# Mutating a helical minibinder against chorismate mutase

The starting design was a 63-residue minibinder that laid two helices against a largely helical surface of chorismate mutase from Xanthobacter. All structures and outcomes described here were computed, so they are plausible predictions that have not been verified by measurement.

Target sequence: MAGLNDVPDALKAARDRIDDIDSRLIALIQERFGVAAGVVEIKRKAGLPALLQDRVDEVLDHVEALGRARGLPEGVARDLWRVLISATIDFENSRL

Starting design: SEPLTIEEAIYETALRIVRGLELYMAEQEKINSSGEARANRREARAAARRLRRRYREVMRRRR

This is the structural model for those sequences.
Amino acid sequence: MAGLNDVPDALKAARDRIDDIDSRLIALIQERFGVAAGVVEIKRKAGLPALLQDRVDEVLDHVEALGRARGLPEGVARDLWRVLISATIDFENSRL
Amino acid sequence: SEPLTIEEAIYETALRIVRGLELYMAEQEKINSSGEARANRREARAAARRLRRRYREVMRRRR
């Protein structure tokens, strides 16, 4: 993508939409970590660890099914969420 | 120069997100290196490697 100053209006509109989508994706990731912060207190009171393997497996199966329903390539949602969940577990551990 | 297919763009986007999350986890590793935390990060690294491998396969198809 060269020549940003010479792009058609249709391309500018698509870029604006992509930028909006990316902004909403980042906001949702932050919101998900916000929920995780609330979960830390619940886990602390219940004496539960950050990593609950059965729940991790449930979430991974769920997001892979969502990805399949939306036409994502096999494994993308599961592997992306594996990393996201692991980062979330690290975040929870830093607060427990 | 060739535009990415939707599949290629999905992989590239996933890897950009993964890279950011890996940076966060690398900083957490300096603070917390318990056996459970290491196992957790090992799983994340394996998933990231799978994504990168699939991306390379997809990109190879561009001929």
């Amino acid at each position: 993508m060269a020549g940003l100053n010479d792009v058609p209006d249709a391309l500018k509109a698509a870029r604006d939409r992509i930028d909006d989508i990316d902004s909403r994706l980042i906001a949702l990731i932050q919101e998900r970590f916000g929920v995780a912060a609330g979960v830390v207190e619940i886990k602390r009171k219940a004496g539960l660890p950050a990593l609950l393997q059965d729940r991790v497996d449930e979430v991974l199966d769920h997001v892979e099914a969502l990805g399949r329903a939306r036409g994502l390539p096999e494994g993308v949602a599961r592997d992306l969420w594996r990393v996201l969940i692991s980062a979330t577990i690290d975040f929870e551990n830093s607060r427990l | 120069s060739e535009p990415l297919t939707i599949e290629e763009a999905i992989y590239e986007t996933a890897l950009r997100i993964v890279r950011g999350l890996e940076l966060y986890m690398a900083e957490q590793e300096k603070i917390n290196s318990s056996g459970e935390a290491r196992a957790n990060r090992r799983e994340a690294r394996a998933a990231a490697r799978r994504l990168r491998r699939r991306y390379r396969e997809v990109m190879r198809r561009r001929r």

The binder's first helix supplied most of the hydrophobic contact, running from target P73 past V83 and A87 to F91. Its second helix was more polar, engaging target D79, S86 and D90. Each mutant was built on, and compared with, the best design so far, called the parent sequence. Mutated positions always belong to the binder.

1. The first mutant combined L to Y at position 21, Y to W at position 24 and M to Y at position 25. The original residues clustered around target A87, together reaching V83, L84, S86 and F91. Carrying these mutations, the modelled complex appeared less stable than that of the parent sequence. No reliable pose emerged, though three enlarged side chains may have crowded this patch.

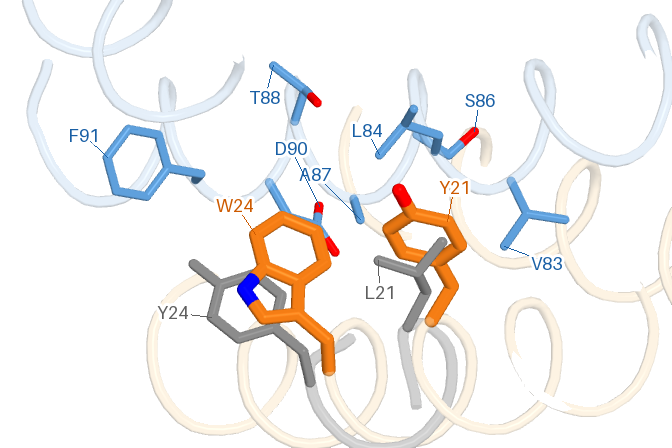
L to Y at position 21 and Y to W at position 24, overlaid on the parent's pose near target V83, A87 and F91, with old side chains gray, new ones orange and target residues blue. These views use one predicted model apiece and draw its polar contacts as dashes; some don't hold up in repeat predictions, and the text doesn't count them.

2. Next came Y to W at position 11 and A to L at position 14. Y11 had rested on target P73 and V76, while A14 only grazed target V76 and L80. The predicted effect on binding was essentially nil, and the parent sequence was kept. W11 retained target V76 and L14 reached target L80. Binder I17 and L21 picked up target I29 and F33, but contacts were lost at binder I10, I17 and V18, suggesting that packing had merely been redistributed.

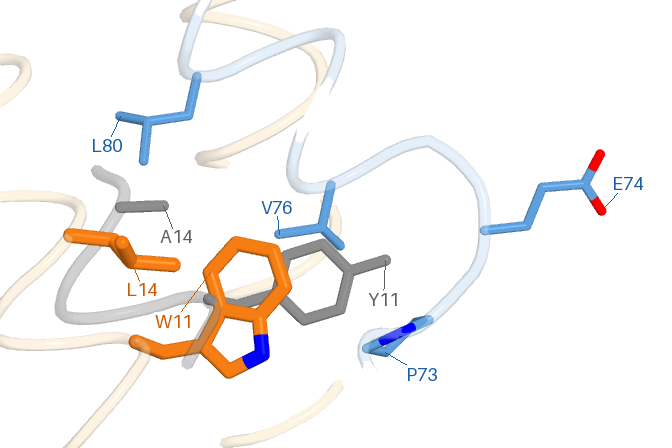
Y to W at position 11 and A to L at position 14, beside target P73, V76 and L80.

3. V to L at position 18 was paired with R to Y at position 54. V18 had touched target V83, and R54 had hydrogen-bonded to the backbone of target E74. The pair was predicted to impair binding. The binder could not be placed with confidence, but tyrosine may be a poor substitute for arginine's long, flexible hydrogen-bond donor.

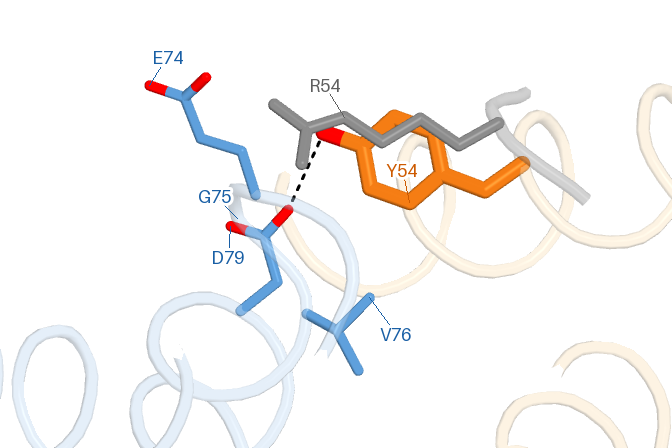
R to Y at position 54, with target E74, G75 and D79.

4. This mutant took Y to L at position 11, L to W at position 21 and R to K at position 50. Y11 had covered target P73 and V76, L21 had met target V83, L84 and A87, and R50 had formed a salt bridge with target D79. Following these mutations, computed binding was reduced. The geometry was uncertain; tryptophan, like tyrosine earlier, may have been too large at position 21.

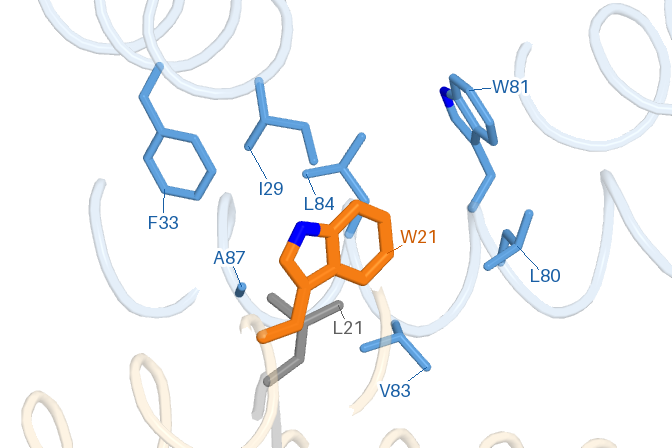
L to W at position 21, among target I29, F33, V83 and L84.

5. Y to L at position 24, E to T at position 43 and R to H at position 54 came together. Y24 had lain against target A87 and F91, E43 against target R82, and R54 at the target E74 backbone. The variant showed a predicted loss in affinity. Without a dependable pose, I can only suggest that the shorter side chains fell short of their partners.

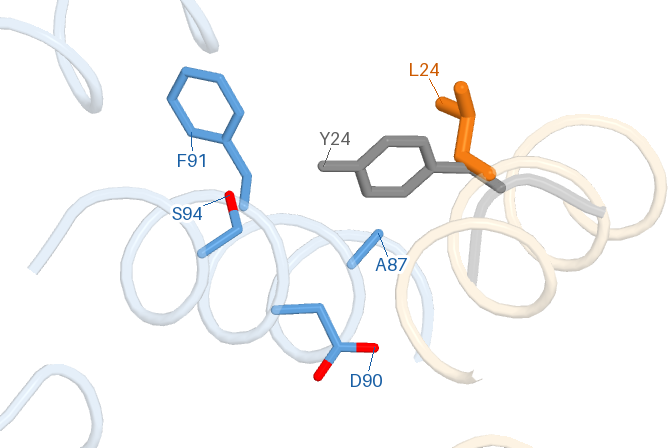
Y to L at position 24, near target A87, D90 and F91.

6. A to R at position 14 accompanied R to Y at position 54. A14 had sat just at the edge of target V76 and L80, and R54 had bonded to target E74. With both mutations, the binder was expected to bind less tightly. Its placement was unresolved, but a charge facing that hydrophobic patch could have added to the cost of losing R54.

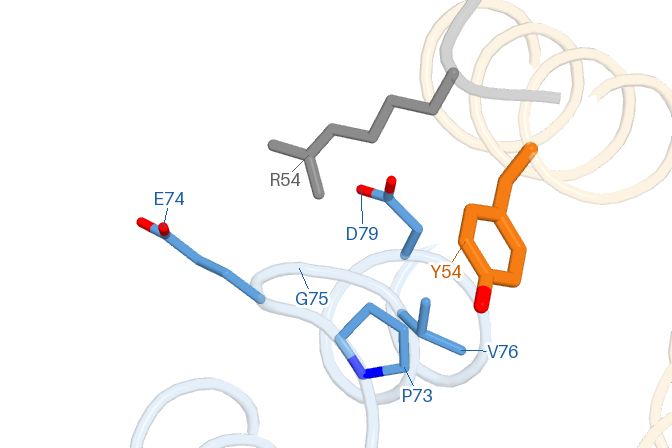
R to Y at position 54, alongside target P73, E74, G75 and D79.

7. L to V at position 51 was combined with R to Y at position 54. Binder L51 had leaned on target V76 and D79, a turn away from R54's backbone hydrogen bond. The modelled complex appeared less stable than the parent's and had no convincing pose. Every mutant bearing Y54 had now lost ground, which cast suspicion on it without clearing its companions.

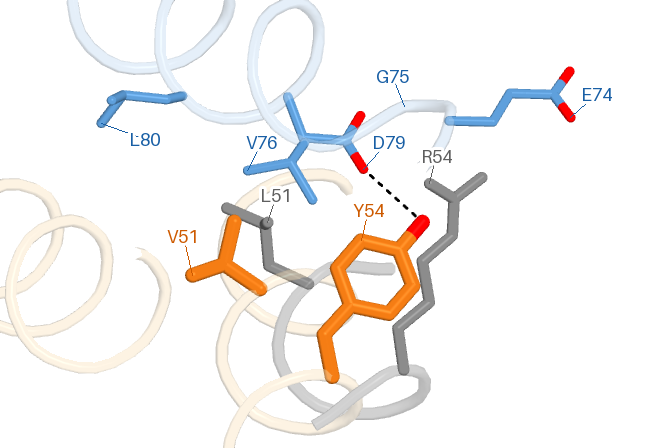
R to Y at position 54 and L to V at position 51, with target E74, V76 and D79.

8. Here the mutations were Y to L at position 11 and M to L at position 25. Y11 had contacted target P73 and V76, and M25 had lain across target S86 and A87. The computed effect on binding was unfavorable. No trustworthy structure explained it, although the hydrophobic replacements suggest that shape mattered as well as greasiness.

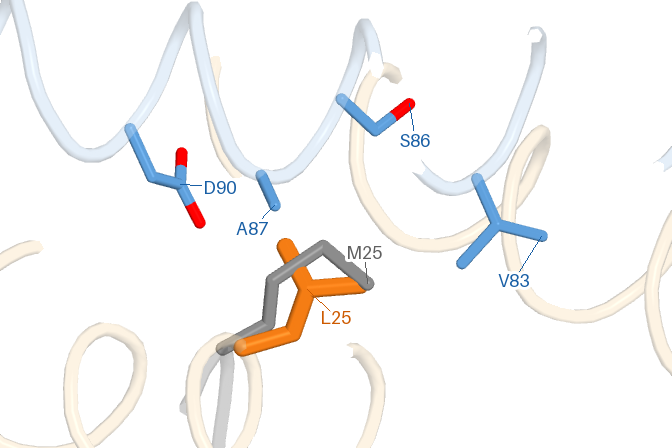
M to L at position 25, beside target S86 and A87.

9. Q to R at position 28, E to R at position 43 and L to F at position 51 altered residues touching, respectively, target D90, target R82, and target V76 and D79. The combination was predicted to weaken binding, and the pose was ill defined. R43 may have been repelled by target R82, or the phenylalanine may have fitted poorly.

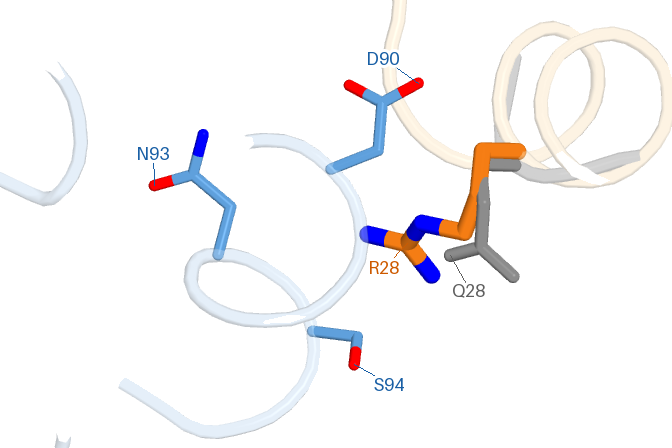
Q to R at position 28, near target D90, N93 and S94.

10. I to E at position 6 came with N to R at position 40. I6 had made no lasting contact, whereas N40 had hydrogen-bonded to target S86 and D90 and touched I89. Following these mutations, predicted binding was greatly enhanced, and this mutant became the parent sequence. R40 kept hydrogen bonds to target S86 and packing on I89, while forming a salt bridge with D90. Elsewhere, binder I10 gained target L72, and target R82 lost its packing with binder E43 and lay close to binder R50. Since E6 stayed off the interface, the new salt bridge is the likeliest explanation, though neither mutation was tested alone.

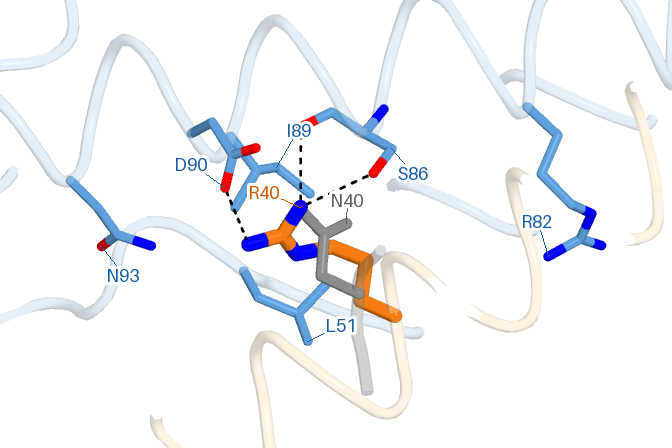
N to R at position 40, with target S86, I89 and D90.

11. The next mutant had E to D at position 7, T to W at position 13 and R to K at position 50. E7 had touched target P73, T13 had brushed target L25, and R50 had paired with target D79. The result was a large predicted loss in affinity. D7 and K50 kept their partners, and W13 settled against target L25 and L80, so the contacts did not account for the loss.

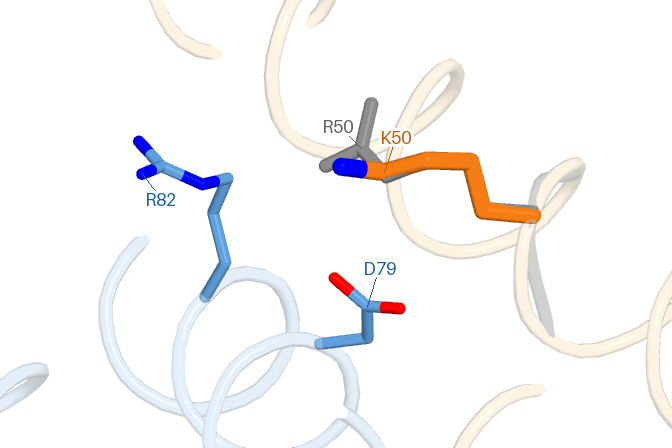
R to K at position 50, beside target D79 and R82.

12. I to M at position 10, G to E at position 20 and N to D at position 32 were made together. I10 had sat on target L72 and P73, G20 had no stable partner, and N32 had skimmed target N93. With these mutations, the binder was expected to bind more tightly, and all three passed into the parent sequence. M10 extended its reach to target V76, although binder E7 and Y11 let go of target P73, and binder I17 of target L80. E20 and D32 added no contacts. Flexible methionine may suit this loop, and replacing glycine may have steadied the binder's helix, but the contributions could not be separated.

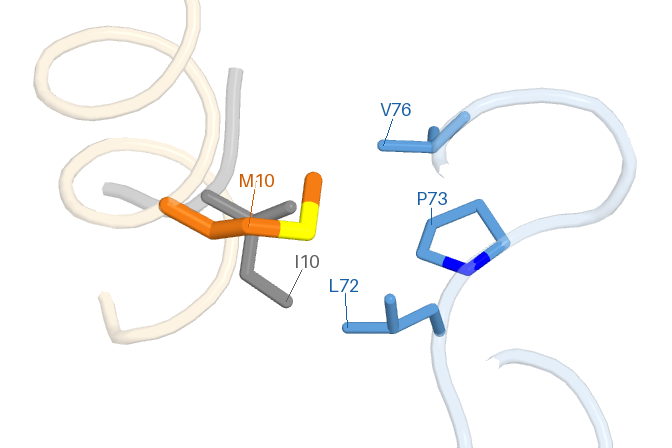
I to M at position 10, against target L72, P73 and V76.

13. This mutant carried E to G at position 43, R to G at position 50 and R to K at position 54. In the current parent, E43 formed a salt bridge with target R82, both arginines paired with target D79, and R54 also contacted target E74 and G75. The modelled complex appeared less stable than the parent's. The glycines scarcely reached the target, and K54 kept only the backbone hydrogen bond. Lost salt bridges and a more flexible helix probably both contributed.

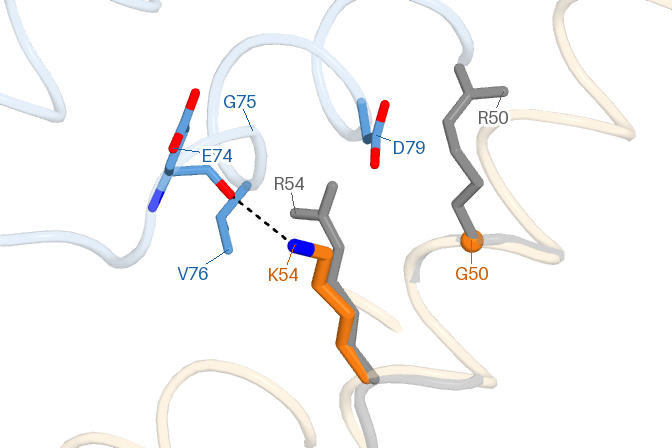
R to K at position 54 and R to G at position 50, with target E74, G75 and D79.

14. R to K at position 50 was paired with L to Y at position 51. R50 had bridged to target D79, and binder L51 had nestled among target V76, D79 and L80. The predicted effect on binding was strongly unfavorable. K50 held the salt bridge, while Y51 kept target V76 and L80 but lost D79. Binder T13 gained target D22 and binder M10 lost target P73, hinting that the larger ring had shifted the binder.

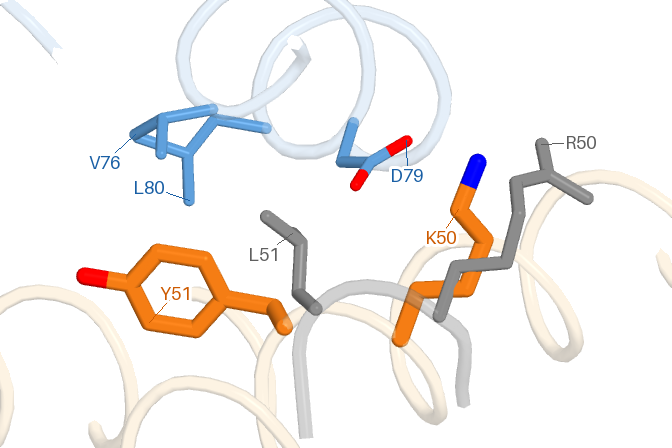
L to Y at position 51 and R to K at position 50, near target V76, D79 and L80.

15. L to M at position 21 accompanied A to Y at position 44. L21 had occupied a patch formed by target F33, V83, L84 and A87, while A44 had only marginal contact with target R82, V83 and S86. The pair was predicted to impair binding severely. M21 kept the same partners and Y44 pressed on target V83 and S86; binder I17 regained target L80 and binder M10 lost target L72. Tyrosine may have wedged into a space better suited to alanine.

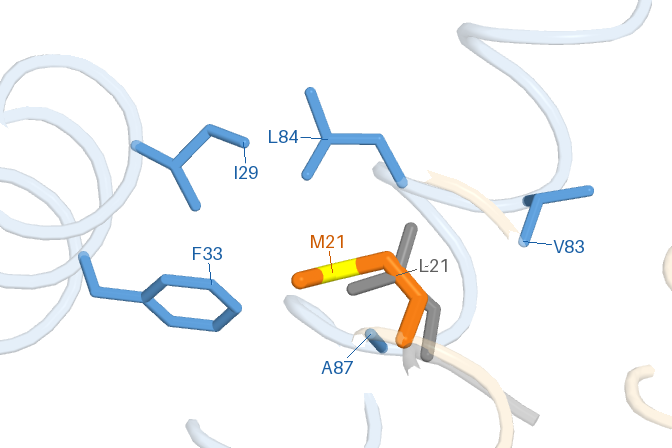
L to M at position 21, among target F33, V83, L84 and A87.

16. Y to W at position 24 came with E to Y at position 36. Y24 had covered target A87, D90 and F91, and E36 had touched the target's L51. Following these mutations, computed binding was sharply reduced. W24 stayed on target A87 and F91 and hydrogen-bonded to the A87 backbone, but left D90, and Y36 found no steady partner. The lost packing may have outweighed the new bond.

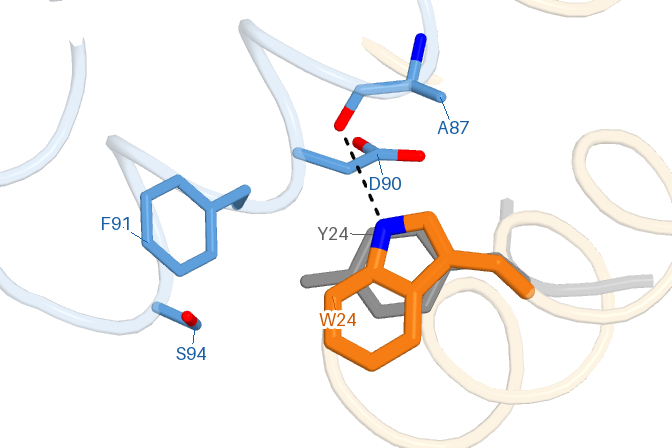
Y to W at position 24, beside target A87, D90 and F91.

17. R to K at position 41 was combined with A to L at position 44. R41 had formed a salt bridge with target D90, and A44 had lightly met target R82, V83 and S86. This variant showed a large predicted drop in affinity and could not be reliably positioned. A second setback with a larger residue at position 44 suggested limited room, though the shorter lysine could also have been responsible.

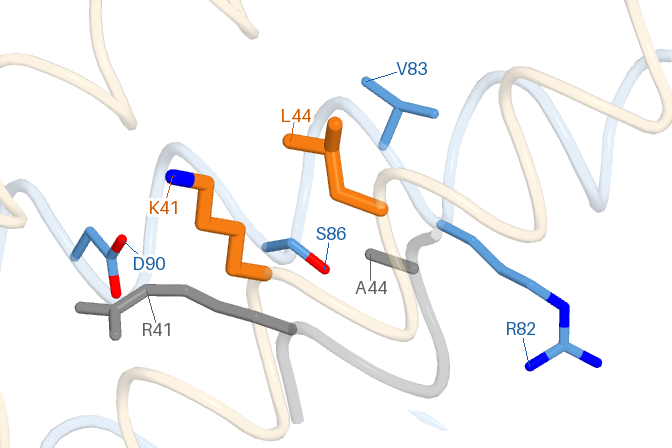
A to L at position 44 and R to K at position 41, with target V83, S86 and D90.

18. Next were T to S at position 5 and M to E at position 25. T5 had no persistent contact, and M25 had rested on target S86 and A87. With this pair, the binder was expected to bind far less tightly. S5 remained unengaged, and binder R54 lost target G75. E25 hydrogen-bonded to target S86 and the A87 backbone but sat close to target D90, where repulsion between carboxylates probably cost more than the bonds returned.

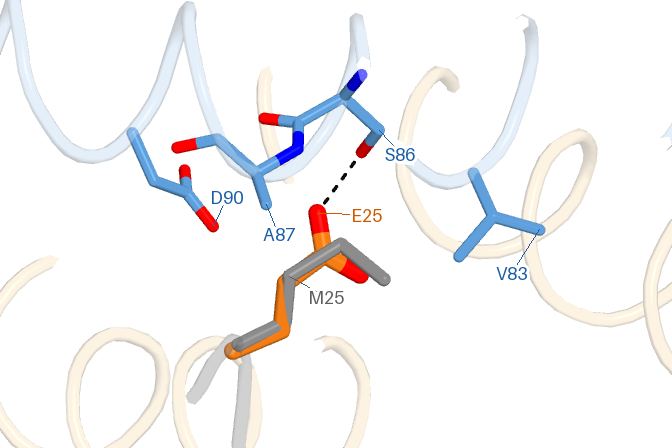
M to E at position 25, near target S86, A87 and D90.

19. This mutant combined A to Y at position 47, R to N at position 50 and R to W at position 54. A47 had touched target D79 and R82, and both arginines had paired with target D79. Carrying these mutations, the modelled complex appeared less stable than the parent's. Y47 kept alanine's partners, but N50 and W54 hardly reached target D79. Binder E36 and E43 also lost target L51 and R82, respectively. The missing salt bridges were the likely cause.

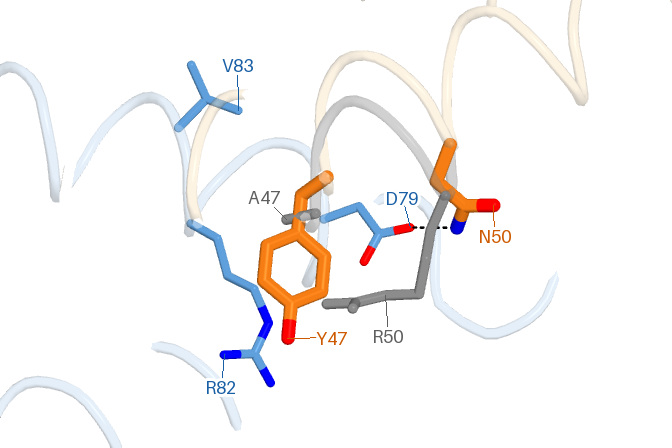
A to Y at position 47 and R to N at position 50, with target D79, R82 and V83.

The best design overall was mutant 12, predicted to bind far better than the start. It carried I to E at position 6, I to M at position 10, G to E at position 20, N to D at position 32 and N to R at position 40.

Final design: SEPLTEEEAMYETALRIVRELELYMAEQEKIDSSGEARARRREARAAARRLRRRYREVMRRRR

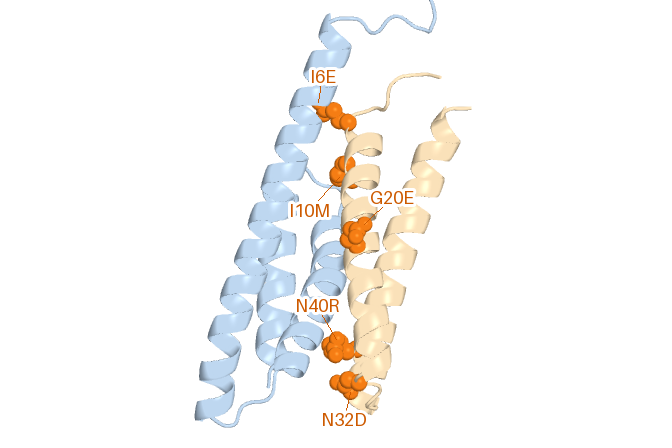
The whole final complex, with the target pale blue, the binder pale orange and side chains that differ from the start as orange spheres.

For this target, the predictions favored one hydrophobic helix beside one rich in arginine. On the binder's first helix, that meant methionine at position 10 against target L72, P73 and V76, an aromatic at 11, and aliphatic residues at 17 and 18. Leucine at 21, tyrosine at 24 and methionine at 25 surrounded target A87. On the second helix, they favored arginines at 40 and 41 for target D90, arginines at 50 and 54 for target D79, glutamate at 43 for target R82, a small residue at 44 and leucine at 51.

The predictions argued against extra bulk at binder positions 21, 24, 44 and 51, an acid at 25 beside target D90, and replacing the interface arginines, even with lysine. Because every mutant carried several mutations, each of these preferences remains an inference from combinations.